The target is the core-binding domain of the tyrosine recombinase XerA from Pyrococcus horikoshii: IVNSDILEEFATYLELEGKSKNTIRMYTYYLSKFFEEGYSPTARDALKFLAKLRKSGYSIRSLNLVIQALKSYFKFEG

The starting binder is an antibody Fv: VH: QVQLVQSGAEVKKPGASVKVSCKAFGYTSTGSYIHWVRQAPGQGLEWVGWINNDPSSTRYAQKFQGRVTMTRDTSISTAYMELSRLRSDDTAVYYCAREEMDENELKISWGQGTMVTVSS VL: DIQMTQSPSSVSASVGDRVTIACQASQYIYLHLNWYQQRPGKAPQLLIYAAENLESGVPSRFSGSGSGTDFTLTINSLQPEDFATYYCQQILGSTWTFGGGTKLEIK

Predicted complex (target, then binder):
């Protein structure tokens, strides 16, 4: 289940960092998938999610985008 | 560019089960979610749930918890939705839809729909 | 669950008119909102994704706007093929919720 308050705060954080609208859309898309699939914001679960996407045939470019989204989210949480 | 073809119409009695199939053609190696959405005659669109890639994860709308099962057979690019303990208000067209993100562009492809009629 | 409130439920309009359809989410969804067109007996067809991006092959008379909770579909200069039912859809976290639909009828 996605917490929409947290996603709104994250999107605001990304805007303040100067991220483009497209970057924010992609980061929030993948973060919402991450949480909806039941993962917790931990390094272990991040690796599980990435491994699943890799097995599903996601391109390396797409996986790197997801990595950046997760790293940005971890920074946002402090 | 992805075409989804669903199994044919079904007529069922109350209490029975139905299993609808959804086969993908033109499929890429990009991961995807397969959603199921139904539409009762003259009504709007109602989300049933999704299934994604191996190991399979599923999520069902609360209304269908305990009555719906979604599976995939990736060897034949086919997803399935089984709905049990059918009632007359389950009469609807059932659609499958494939969601994927392709180079920053969201792509959603829909099957043609499968009419499921539940009547005594 | 995120509810989508769509208005109006029906619109009667003429060819050439401008039509605006509204959709409101019960929770923040950023730009994760799609618009569909559905003709009778057919599957829904995606018109707009991510609130404002036209799907390939969709005429430029269609446009979408909004962010967060309030979204609008605008159809400029209606054509005969535009008389159909329109749905908004939220896709946050892969759970999908649809608006109740707007039936656009010829006046």
């Amino acid at each position: 289940i996605v917490n929409s308050d947290i996603l709104e705060e994250f999107a605001t954080y990304l805007e303040l960092e100067g991220k483009s609208k497209n970057t924010i859309r992609m980061y929030t898309y993948y973060l919402s998938k991450f949480f909806e699939e039941g993962y917790s914001p931990t390094a272990r679960d991040a690796l599980k999610f990435l491994a699943k996407l890799r097995k599903s045939g996601y391109s390396i470019r797409s996986l790197n985008l997801v990595i950046q989204a997760l790293k940005s989210y971890f920074k946002f949480e402090g | 560019q992805v075409q989804l073809v669903q199994s044919g119409a079904e007529v069922k009695k109350p209490g029975a089960s139905v299993k609808v199939s959804c086969k993908a053609f033109g499929y890429t190696s990009t991961g995807s979610y397969i959603h199921w959405v139904r539409q009762a005659p003259g009504q709007g669109l109602e989300w049933v749930g999704w299934i994604n890639n191996d190991p399979s994860s599923t999520r069902y709308a609360q209304k269908f918890q305990g009555r719906v099962t979604m599976t995939r057979d990736t060897s034949i690019s086919t997803a399935y939705m089984e709905l049990s303990r059918l009632r007359s208000d389950d009469t609807a067209v059932y659609y499958c839809a494939r969601e994927e993100m392709d180079e920053n562009e969201l792509k959603i492809s829909w099957g043609q729909g499968t009419m499921v009629t539940v009547s005594s | 669950d995120i509810q989508m409130t769509q208005s109006p439920s029906s619109v009667s309009a003429s060819v050439g008119d401008r039509v605006t359809i509204a959709c409101q989410a019960s929770q923040y969804i950023y730009l994760h909102l799609n618009w569909y067109q559905q003709r009778p007996g057919k599957a829904p067809q995606l018109l707009i994704y991510a609130a404002e991006n036209l799907e390939s092959g969709v005429p430029s008379r269609f446009s979408g706007s909004g962010s967060g909770t309030d979204f609008t579909l605008t159809i400029n200069s209606l054509q005969p093929e535009d008389f159909a039912t329109y749905y908004c859809q939220q896709i946050l976290g892969s759970t999908w919720t649809f608006g109740g639909g707007t039936k656009l009828e010829i006046k």

The site is largely helical. The light chain faces target residues around Leu7 and from Lys21 to Lys33, while the heavy chain reaches across Tyr29 toward Glu36, Lys52 and Ser56. Heavy- and light-chain residues carry the prefixes H: and L:, target residues carry none, and numbering is sequential along each chain. Each round is compared with the parent, the best design so far. All structures and binding changes are computed, and none is confirmed by experiment.

Round 1 combines H:Asn52→Ala and H:Asn104→Asp. H:Asn52 hydrogen-bonds to Glu37 and Lys52; H:Asn104 rests against Met26 and bonds through its backbone to Arg25. Predicted binding is essentially unchanged, so the parent stays. H:Ala52 has no steady partner, and the H:Asp104 backbone bonds to Asn22. New contacts elsewhere, including with Ser59 and Ser62, may offset the losses.

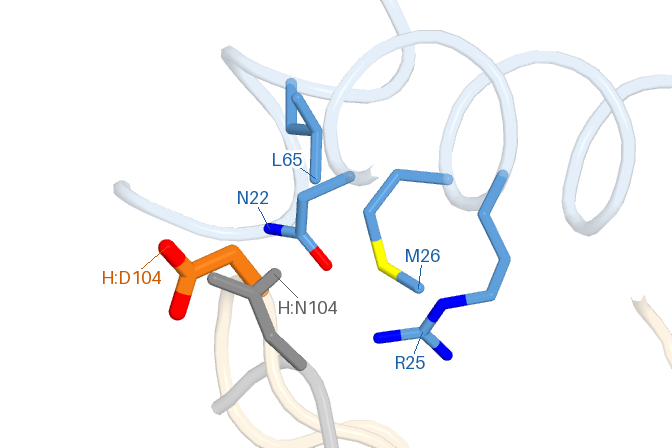
H:Asn104→Asp near Asn22, Arg25 and Met26, with the old side chain gray, the new one orange and target residues blue. Dashes in these pictures mark polar contacts in a single prediction; a bond that most other predictions lack is treated as absent in the text.

Round 2 tries H:Ser57→Asp, L:Tyr30→Phe and L:His32→Asn. The serine bonds to Lys52, the tyrosine lies against Ile24 and Arg25, and the histidine touches Arg25 and Tyr29 while bonding to Thr28. The set is predicted to be neutral. H:Asp57 forms a salt bridge with Lys52, and L:Asn32 keeps the Thr28 bond. L:Phe30 packs as tyrosine does, suggesting that the hydroxyl is dispensable.

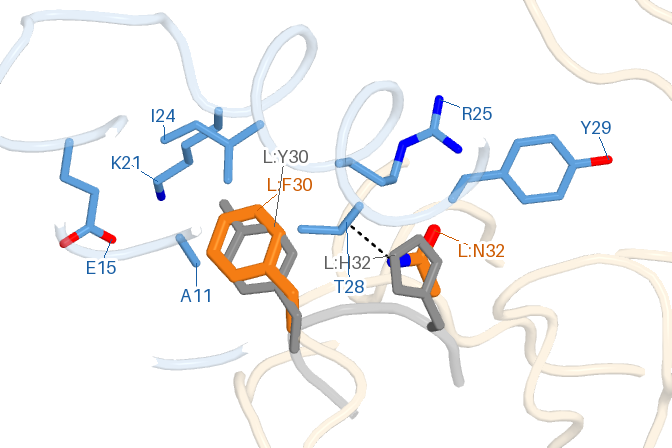
L:Tyr30→Phe and L:His32→Asn beside Ile24, Arg25, Thr28 and Tyr29.

In round 3, H:Arg59→Asn replaces a residue that touches Ile1 and pairs with Glu36, while L:Tyr28→Asn replaces a ring lying on Leu7 and Glu8. Together they are predicted to diminish binding greatly. H:Asn59 makes no lasting contact, and L:Asn28 only hydrogen-bonds to Glu8. The short amides probably cannot supply the same packing or charge pairing, though their effects cannot be separated.

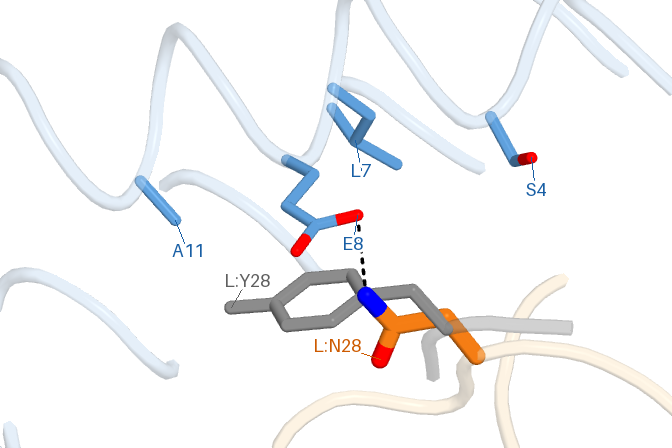
L:Tyr28→Asn with Ser4, Leu7, Glu8 and Ala11.

Round 4 introduces H:Gly31→Met, H:Met101→Phe and L:Tyr28→His. The glycine shares a backbone hydrogen bond with Ser56, the methionine touches Met26 and Tyr29, and the tyrosine covers Leu7 and Glu8. Predicted binding diminishes sharply. Both new heavy-chain residues reach Leu53 and Tyr58, but the pose shifts, H:Arg59 loses its salt bridge, and L:His28 touches only Glu8. The added hydrophobic contacts apparently cannot compensate.

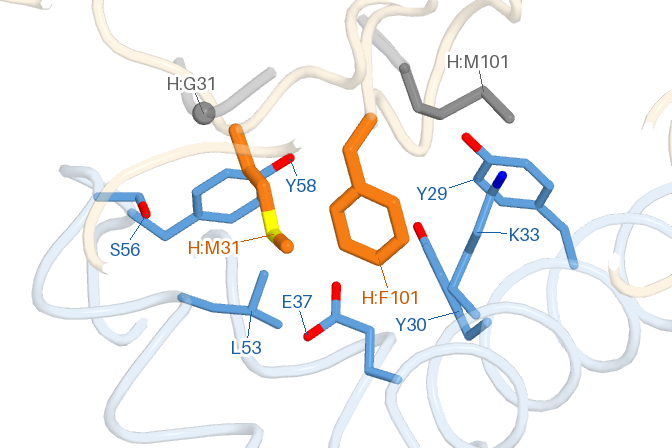
H:Met101→Phe and H:Gly31→Met among Tyr29, Tyr30, Leu53 and Tyr58.

Round 5 makes L:Gln27→His, L:Gly93→Ser and L:Thr95→His. The glutamine bonds to Ser4, the glycine backbone bonds to Ser32, and the threonine grazes Glu36. The combination is predicted to boost binding and becomes the parent. Neither histidine makes much contact, but L:Ser93 and L:Ser94 now hydrogen-bond to Glu36, and the L:Leu92 backbone takes over the Ser32 bond. Hydroxyls suit a carboxylate, and this network may outweigh losses that include the H:Arg59 salt bridge.

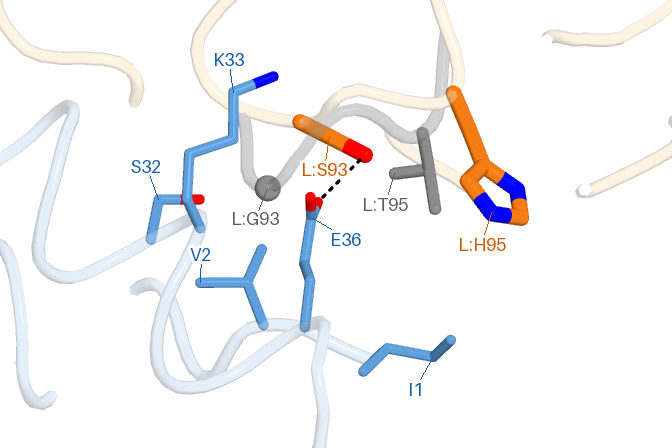
L:Gly93→Ser and L:Thr95→His near Ser32, Lys33 and Glu36.

Round 6 tests H:Tyr33→Asp, L:Tyr28→Lys and L:Ala50→Asp. H:Tyr33 leans on Lys33, L:Tyr28 on Leu7, Glu8 and Ala11, and L:Ala50 on Arg25. Predicted binding probably diminishes, and the parent is retained. The aspartates form salt bridges with Lys33 and Arg25, but L:Lys28 gives up Leu7 and Ala11. All three replacements of L:Tyr28 lose Leu7, suggesting that the tyrosine's packing matters, although none is tested alone.

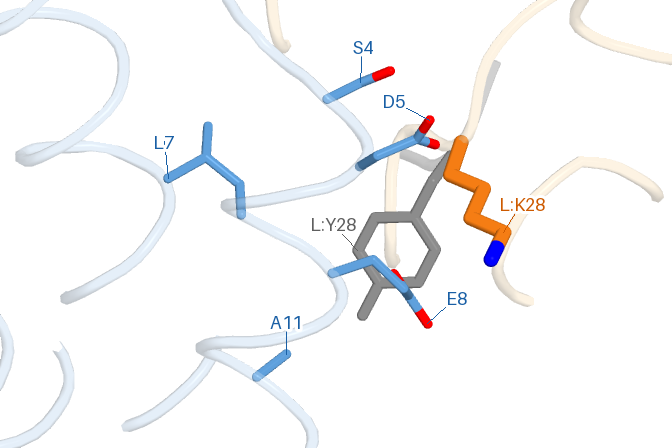
L:Tyr28→Lys beside Ser4, Leu7, Glu8 and Ala11.

Round 7 combines H:Thr30→Gly, H:Met101→Phe and L:Tyr30→Phe. The threonine brushes Lys55 through Gly57, the methionine contacts Met26, Tyr29 and Tyr30, and L:Tyr30 covers Ile24 and Arg25. Little change in binding is predicted. H:Gly30 remains peripheral, H:Phe101 meets Met26, Tyr30 and Leu65, and L:Phe30 keeps both partners. One set of hydrophobic contacts seems to substitute for another.

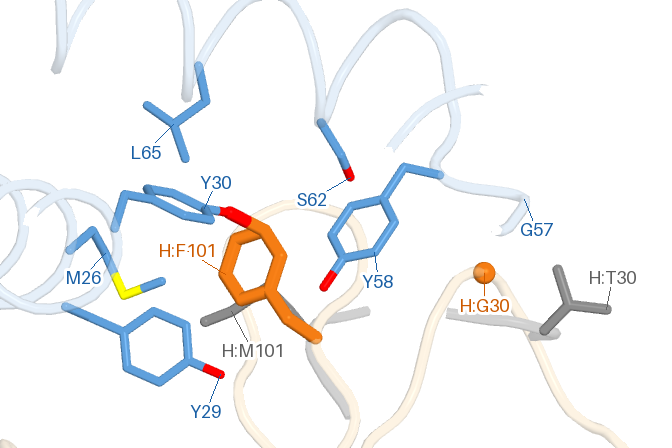
H:Met101→Phe and H:Thr30→Gly with Met26, Tyr30, Tyr58 and Leu65.

Round 8 pairs L:His32→Asn with L:Leu92→Gly. The histidine engages Arg25, Thr28 and Tyr29, while the leucine sits against Leu7 and Ser32. The pair is predicted to diminish binding. L:Asn32 retains only Arg25 packing, and L:Gly92 only the backbone bond to Ser32. Because L:Asn32 is tolerated in round 2, the missing leucine side chain is the likelier cause.

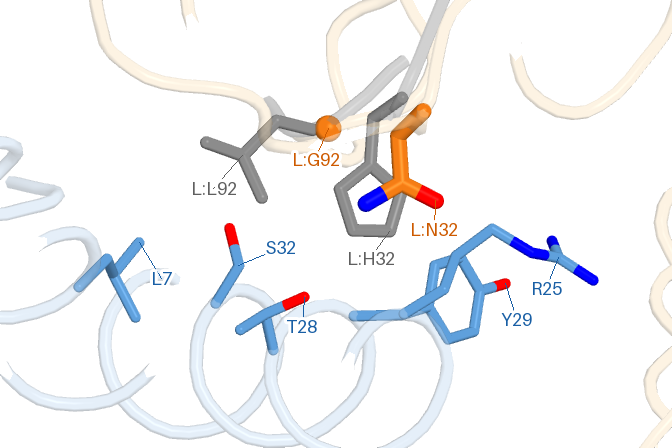
L:His32→Asn and L:Leu92→Gly near Leu7, Arg25, Thr28 and Ser32.

Round 9 makes H:Asn52→Asp and H:Glu105→Asp. In this parent the asparagine only skims Glu37, and the glutamate has no steady target partner. A boost in binding is predicted, and both mutations carry forward. H:Asp52 forms a salt bridge with Lys52 and a hydrogen bond to Ser56, while H:Asp105 remains unengaged. The new charge pair is a plausible explanation, but an indirect contribution from H:Asp105 is possible.

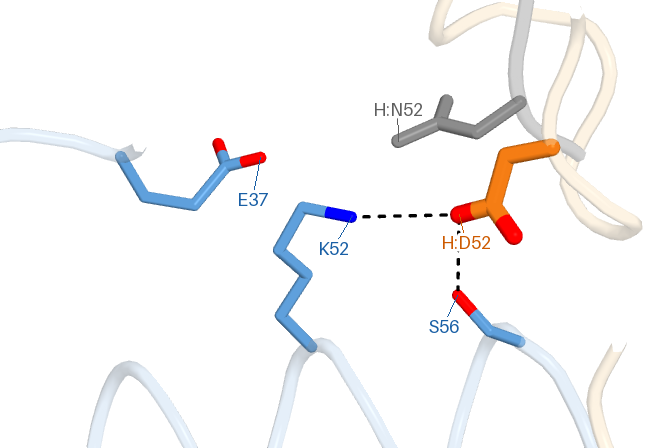
H:Asn52→Asp with Glu37, Lys52 and Ser56.

Round 10 tries H:Asn104→Asp, L:His27→Gln and L:His32→Asn. The H:Asn104 backbone now bonds to Asn22, L:His27 touches Ser4, and L:His32 engages Arg25, Thr28 and Tyr29. Predicted binding holds level. H:Asp104 pairs with Arg61, L:Gln27 touches Ile1 and Ser4, and L:Asn32 keeps only Thr28. H:Glu99 loses its salt bridge to Lys33, so gains and losses may cancel.

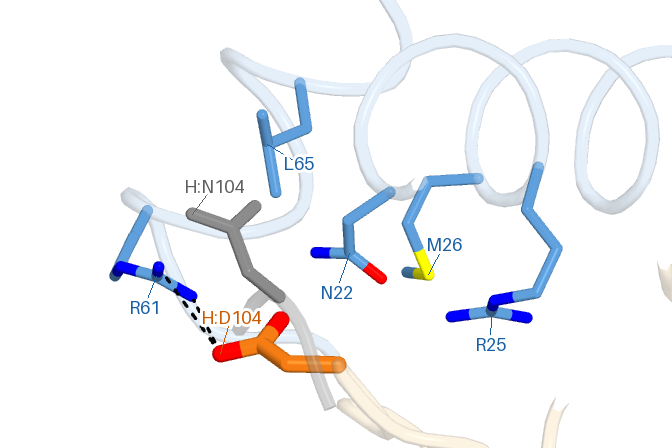
H:Asn104→Asp among Asn22, Arg25 and Arg61.

Round 11 introduces H:Asp105→Phe, L:Tyr30→Asp and L:Leu92→Ser. The aspartate has no stable contact, the tyrosine covers Ile24 and Arg25, and the leucine meets Leu7 and Ser32. Binding is predicted to diminish severely. The complex cannot be modelled reliably, so no new contacts can be assigned. Exchanging two large packing residues for small polar ones plausibly undermines the light-chain interface.

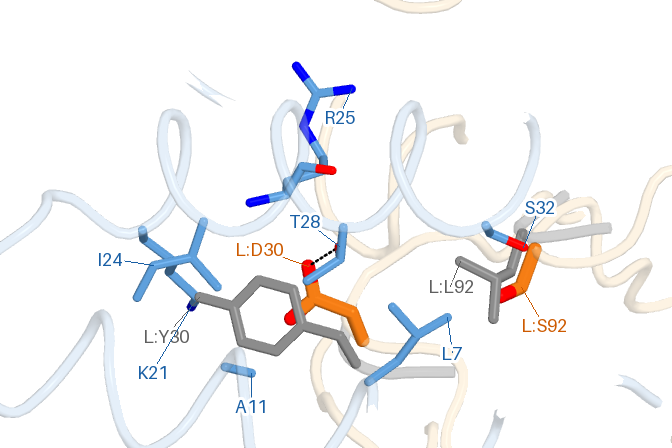
L:Tyr30→Asp and L:Leu92→Ser with Leu7, Ile24, Arg25 and Ser32.

Round 12 tests H:Ser57→Asn, H:Asn104→Asp and L:Leu92→Gly. The serine lightly touches Lys52, the asparagine backbone bonds to Asn22, and the leucine rests on Leu7 and Ser32. This variant has diminished predicted binding. H:Asn57 finds no partner, H:Asp104 pairs with Arg61, and L:Gly92 again keeps only its backbone bond. The parallel with round 8 points toward lost leucine packing.

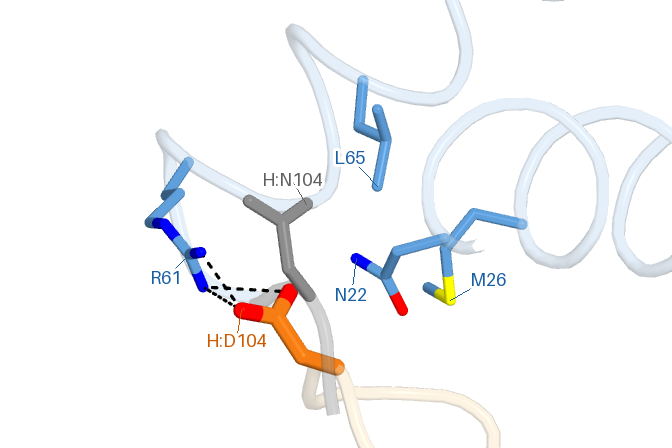
H:Asn104→Asp near Asn22, Met26, Arg61 and Leu65.

Round 13 combines H:Gly31→Ala, H:Asp52→Ala and H:Asn104→Asp. The glycine and asparagine make backbone bonds to Gly57 and Asn22, respectively, and the aspartate engages Lys52 and Ser56. Binding is predicted to stay about the same. H:Ala31 touches Tyr58, H:Ala52 loses both partners, and H:Asp104 pairs with Arg61. Either the new contacts compensate, or the Lys52 salt bridge matters less than round 9 suggests.

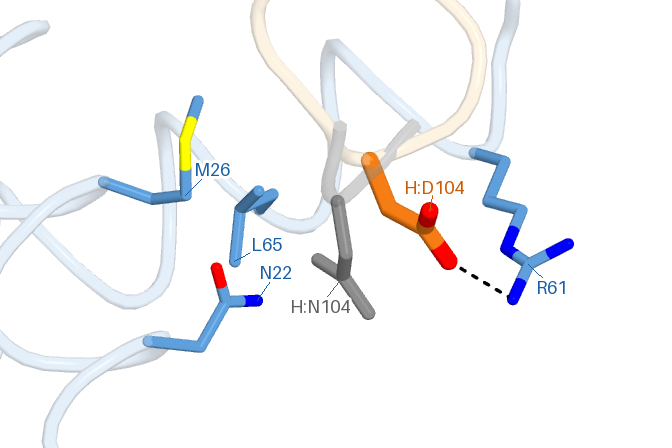
H:Asn104→Asp beside Asn22, Met26 and Arg61.

Round 14 makes H:Gly31→Leu, H:Trp50→Tyr and H:Glu103→Gln. The glycine bonds to the Gly57 backbone, the tryptophan grazes Glu37, and the glutamate forms a salt bridge with Arg61. The predicted effect is negligible. H:Leu31 lies against Ser56 and Tyr58, H:Tyr50 has no steady contact, and H:Gln103 hydrogen-bonds to Arg61 while touching Leu65. A neutral partner for Arg61 appears adequate here.

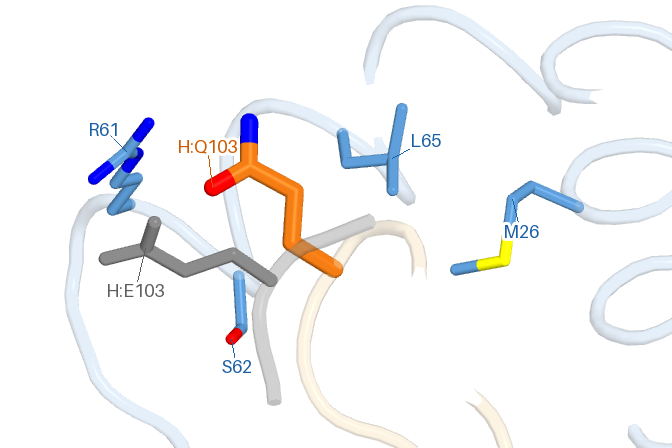
H:Glu103→Gln with Arg61, Ser62 and Leu65.

In round 15, H:Gly31→Pro alters the residue bonded to Gly57, and H:Met101→Phe the one against Met26, Tyr29 and Tyr30. Predicted binding scarcely moves. The proline rests on Gly57 and Tyr58, while the phenylalanine trades Tyr29 for Tyr58, Ser62 and Leu65. As in rounds 4 and 7, a ring here seems to bring different contacts without a net benefit.

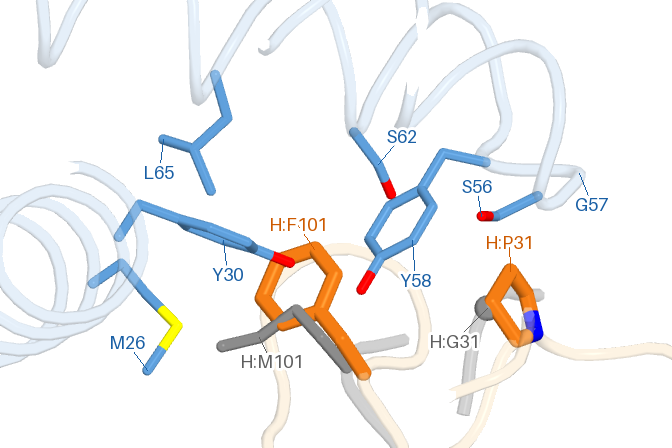
H:Met101→Phe and H:Gly31→Pro among Met26, Tyr30, Gly57 and Tyr58.

Round 16 pairs H:Asn104→Asp, at the backbone contact with Asn22, and L:His32→Asn, at the contacts with Arg25, Thr28 and Tyr29. The variant roughly matches the parent in predicted binding. H:Asp104 adds the Arg61 salt bridge, and L:Asn32 keeps Arg25 and Thr28. However, H:Asp52 and H:Glu99 lose their salt bridges, which may balance the gains.

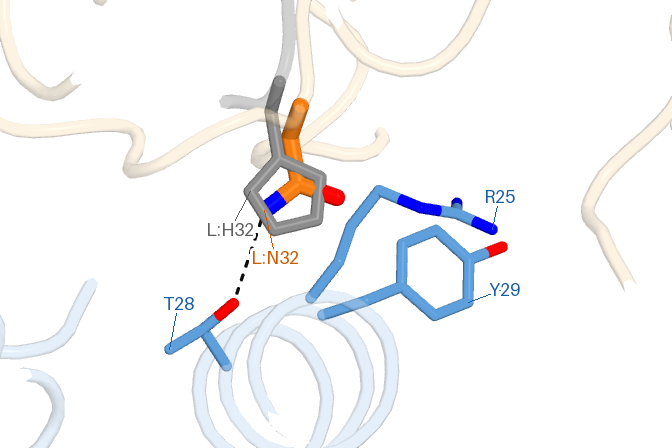
L:His32→Asn beside Arg25, Thr28 and Tyr29.

Round 17 tries H:Glu99→Gln, L:His27→Gln and L:His32→Asn. The glutamate contacts Tyr29 and pairs with Lys33, L:His27 touches Ser4, and L:His32 engages Arg25, Thr28 and Tyr29. These mutations are predicted to boost binding and are kept. H:Gln99 retains a hydrogen bond to Tyr29, L:Gln27 stays on Ser4, and L:Asn32 bonds to both Arg25 and Thr28. Meanwhile H:Tyr33 gains bonds to Lys33 and Tyr58, and H:Met101 moves to Ser56 and Tyr58. Round 10 contains the same light-chain mutations, so a rearrangement prompted by H:Gln99 is a reasonable inference, although that variant also differs at H:104.

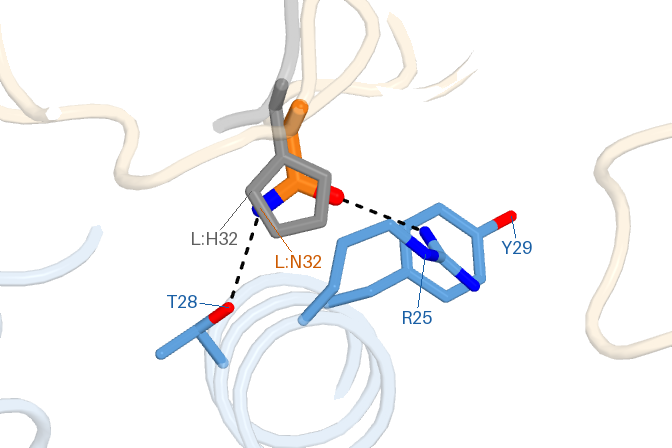
L:His32→Asn with Arg25, Thr28 and Tyr29.

The round 17 variant is the best overall and is predicted to bind far better than the start. It carries H:Asn52→Asp, H:Glu99→Gln, H:Glu105→Asp, L:His32→Asn, L:Gly93→Ser and L:Thr95→His, with L:27 back at its original glutamine.

Its sequence is: VH: QVQLVQSGAEVKKPGASVKVSCKAFGYTSTGSYIHWVRQAPGQGLEWVGWIDNDPSSTRYAQKFQGRVTMTRDTSISTAYMELSRLRSDDTAVYYCARQEMDENDLKISWGQGTMVTVSS VL: DIQMTQSPSSVSASVGDRVTIACQASQYIYLNLNWYQQRPGKAPQLLIYAAENLESGVPSRFSGSGSGTDFTLTINSLQPEDFATYYCQQILSSHWTFGGGTKLEIK

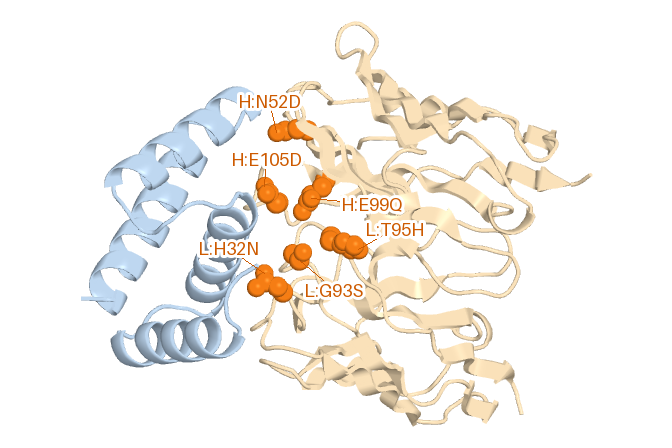
The final complex, with the target pale blue, the binder pale orange and side chains that differ from the start as orange spheres.

Against this target, the predictions favor large packing residues on the light chain: tyrosine at L:28 and leucine at L:92 against Leu7, and an aromatic ring at L:30 over Ile24 and Arg25. Around these they favor compact polar groups, with L:Ser93 and L:Ser94 bonding to Glu36, and asparagine or histidine at L:32 bonding to Thr28.

On the heavy chain, the favored arrangement places H:Asp52 near Lys52 and Ser56, H:Arg59 against Glu36 and Glu37, and H:Tyr33, H:Gln99 and H:Asp105 in a hydrogen-bond network around Tyr29, Lys33 and Tyr58. Since the mutations come in groups, these individual roles remain inferences. Extra bulk at H:31 or H:101 and an added salt bridge from H:104 show no predicted advantage. Above all, the predictions argue against giving up the packing on Leu7 for smaller or charged residues, even when new salt bridges form elsewhere.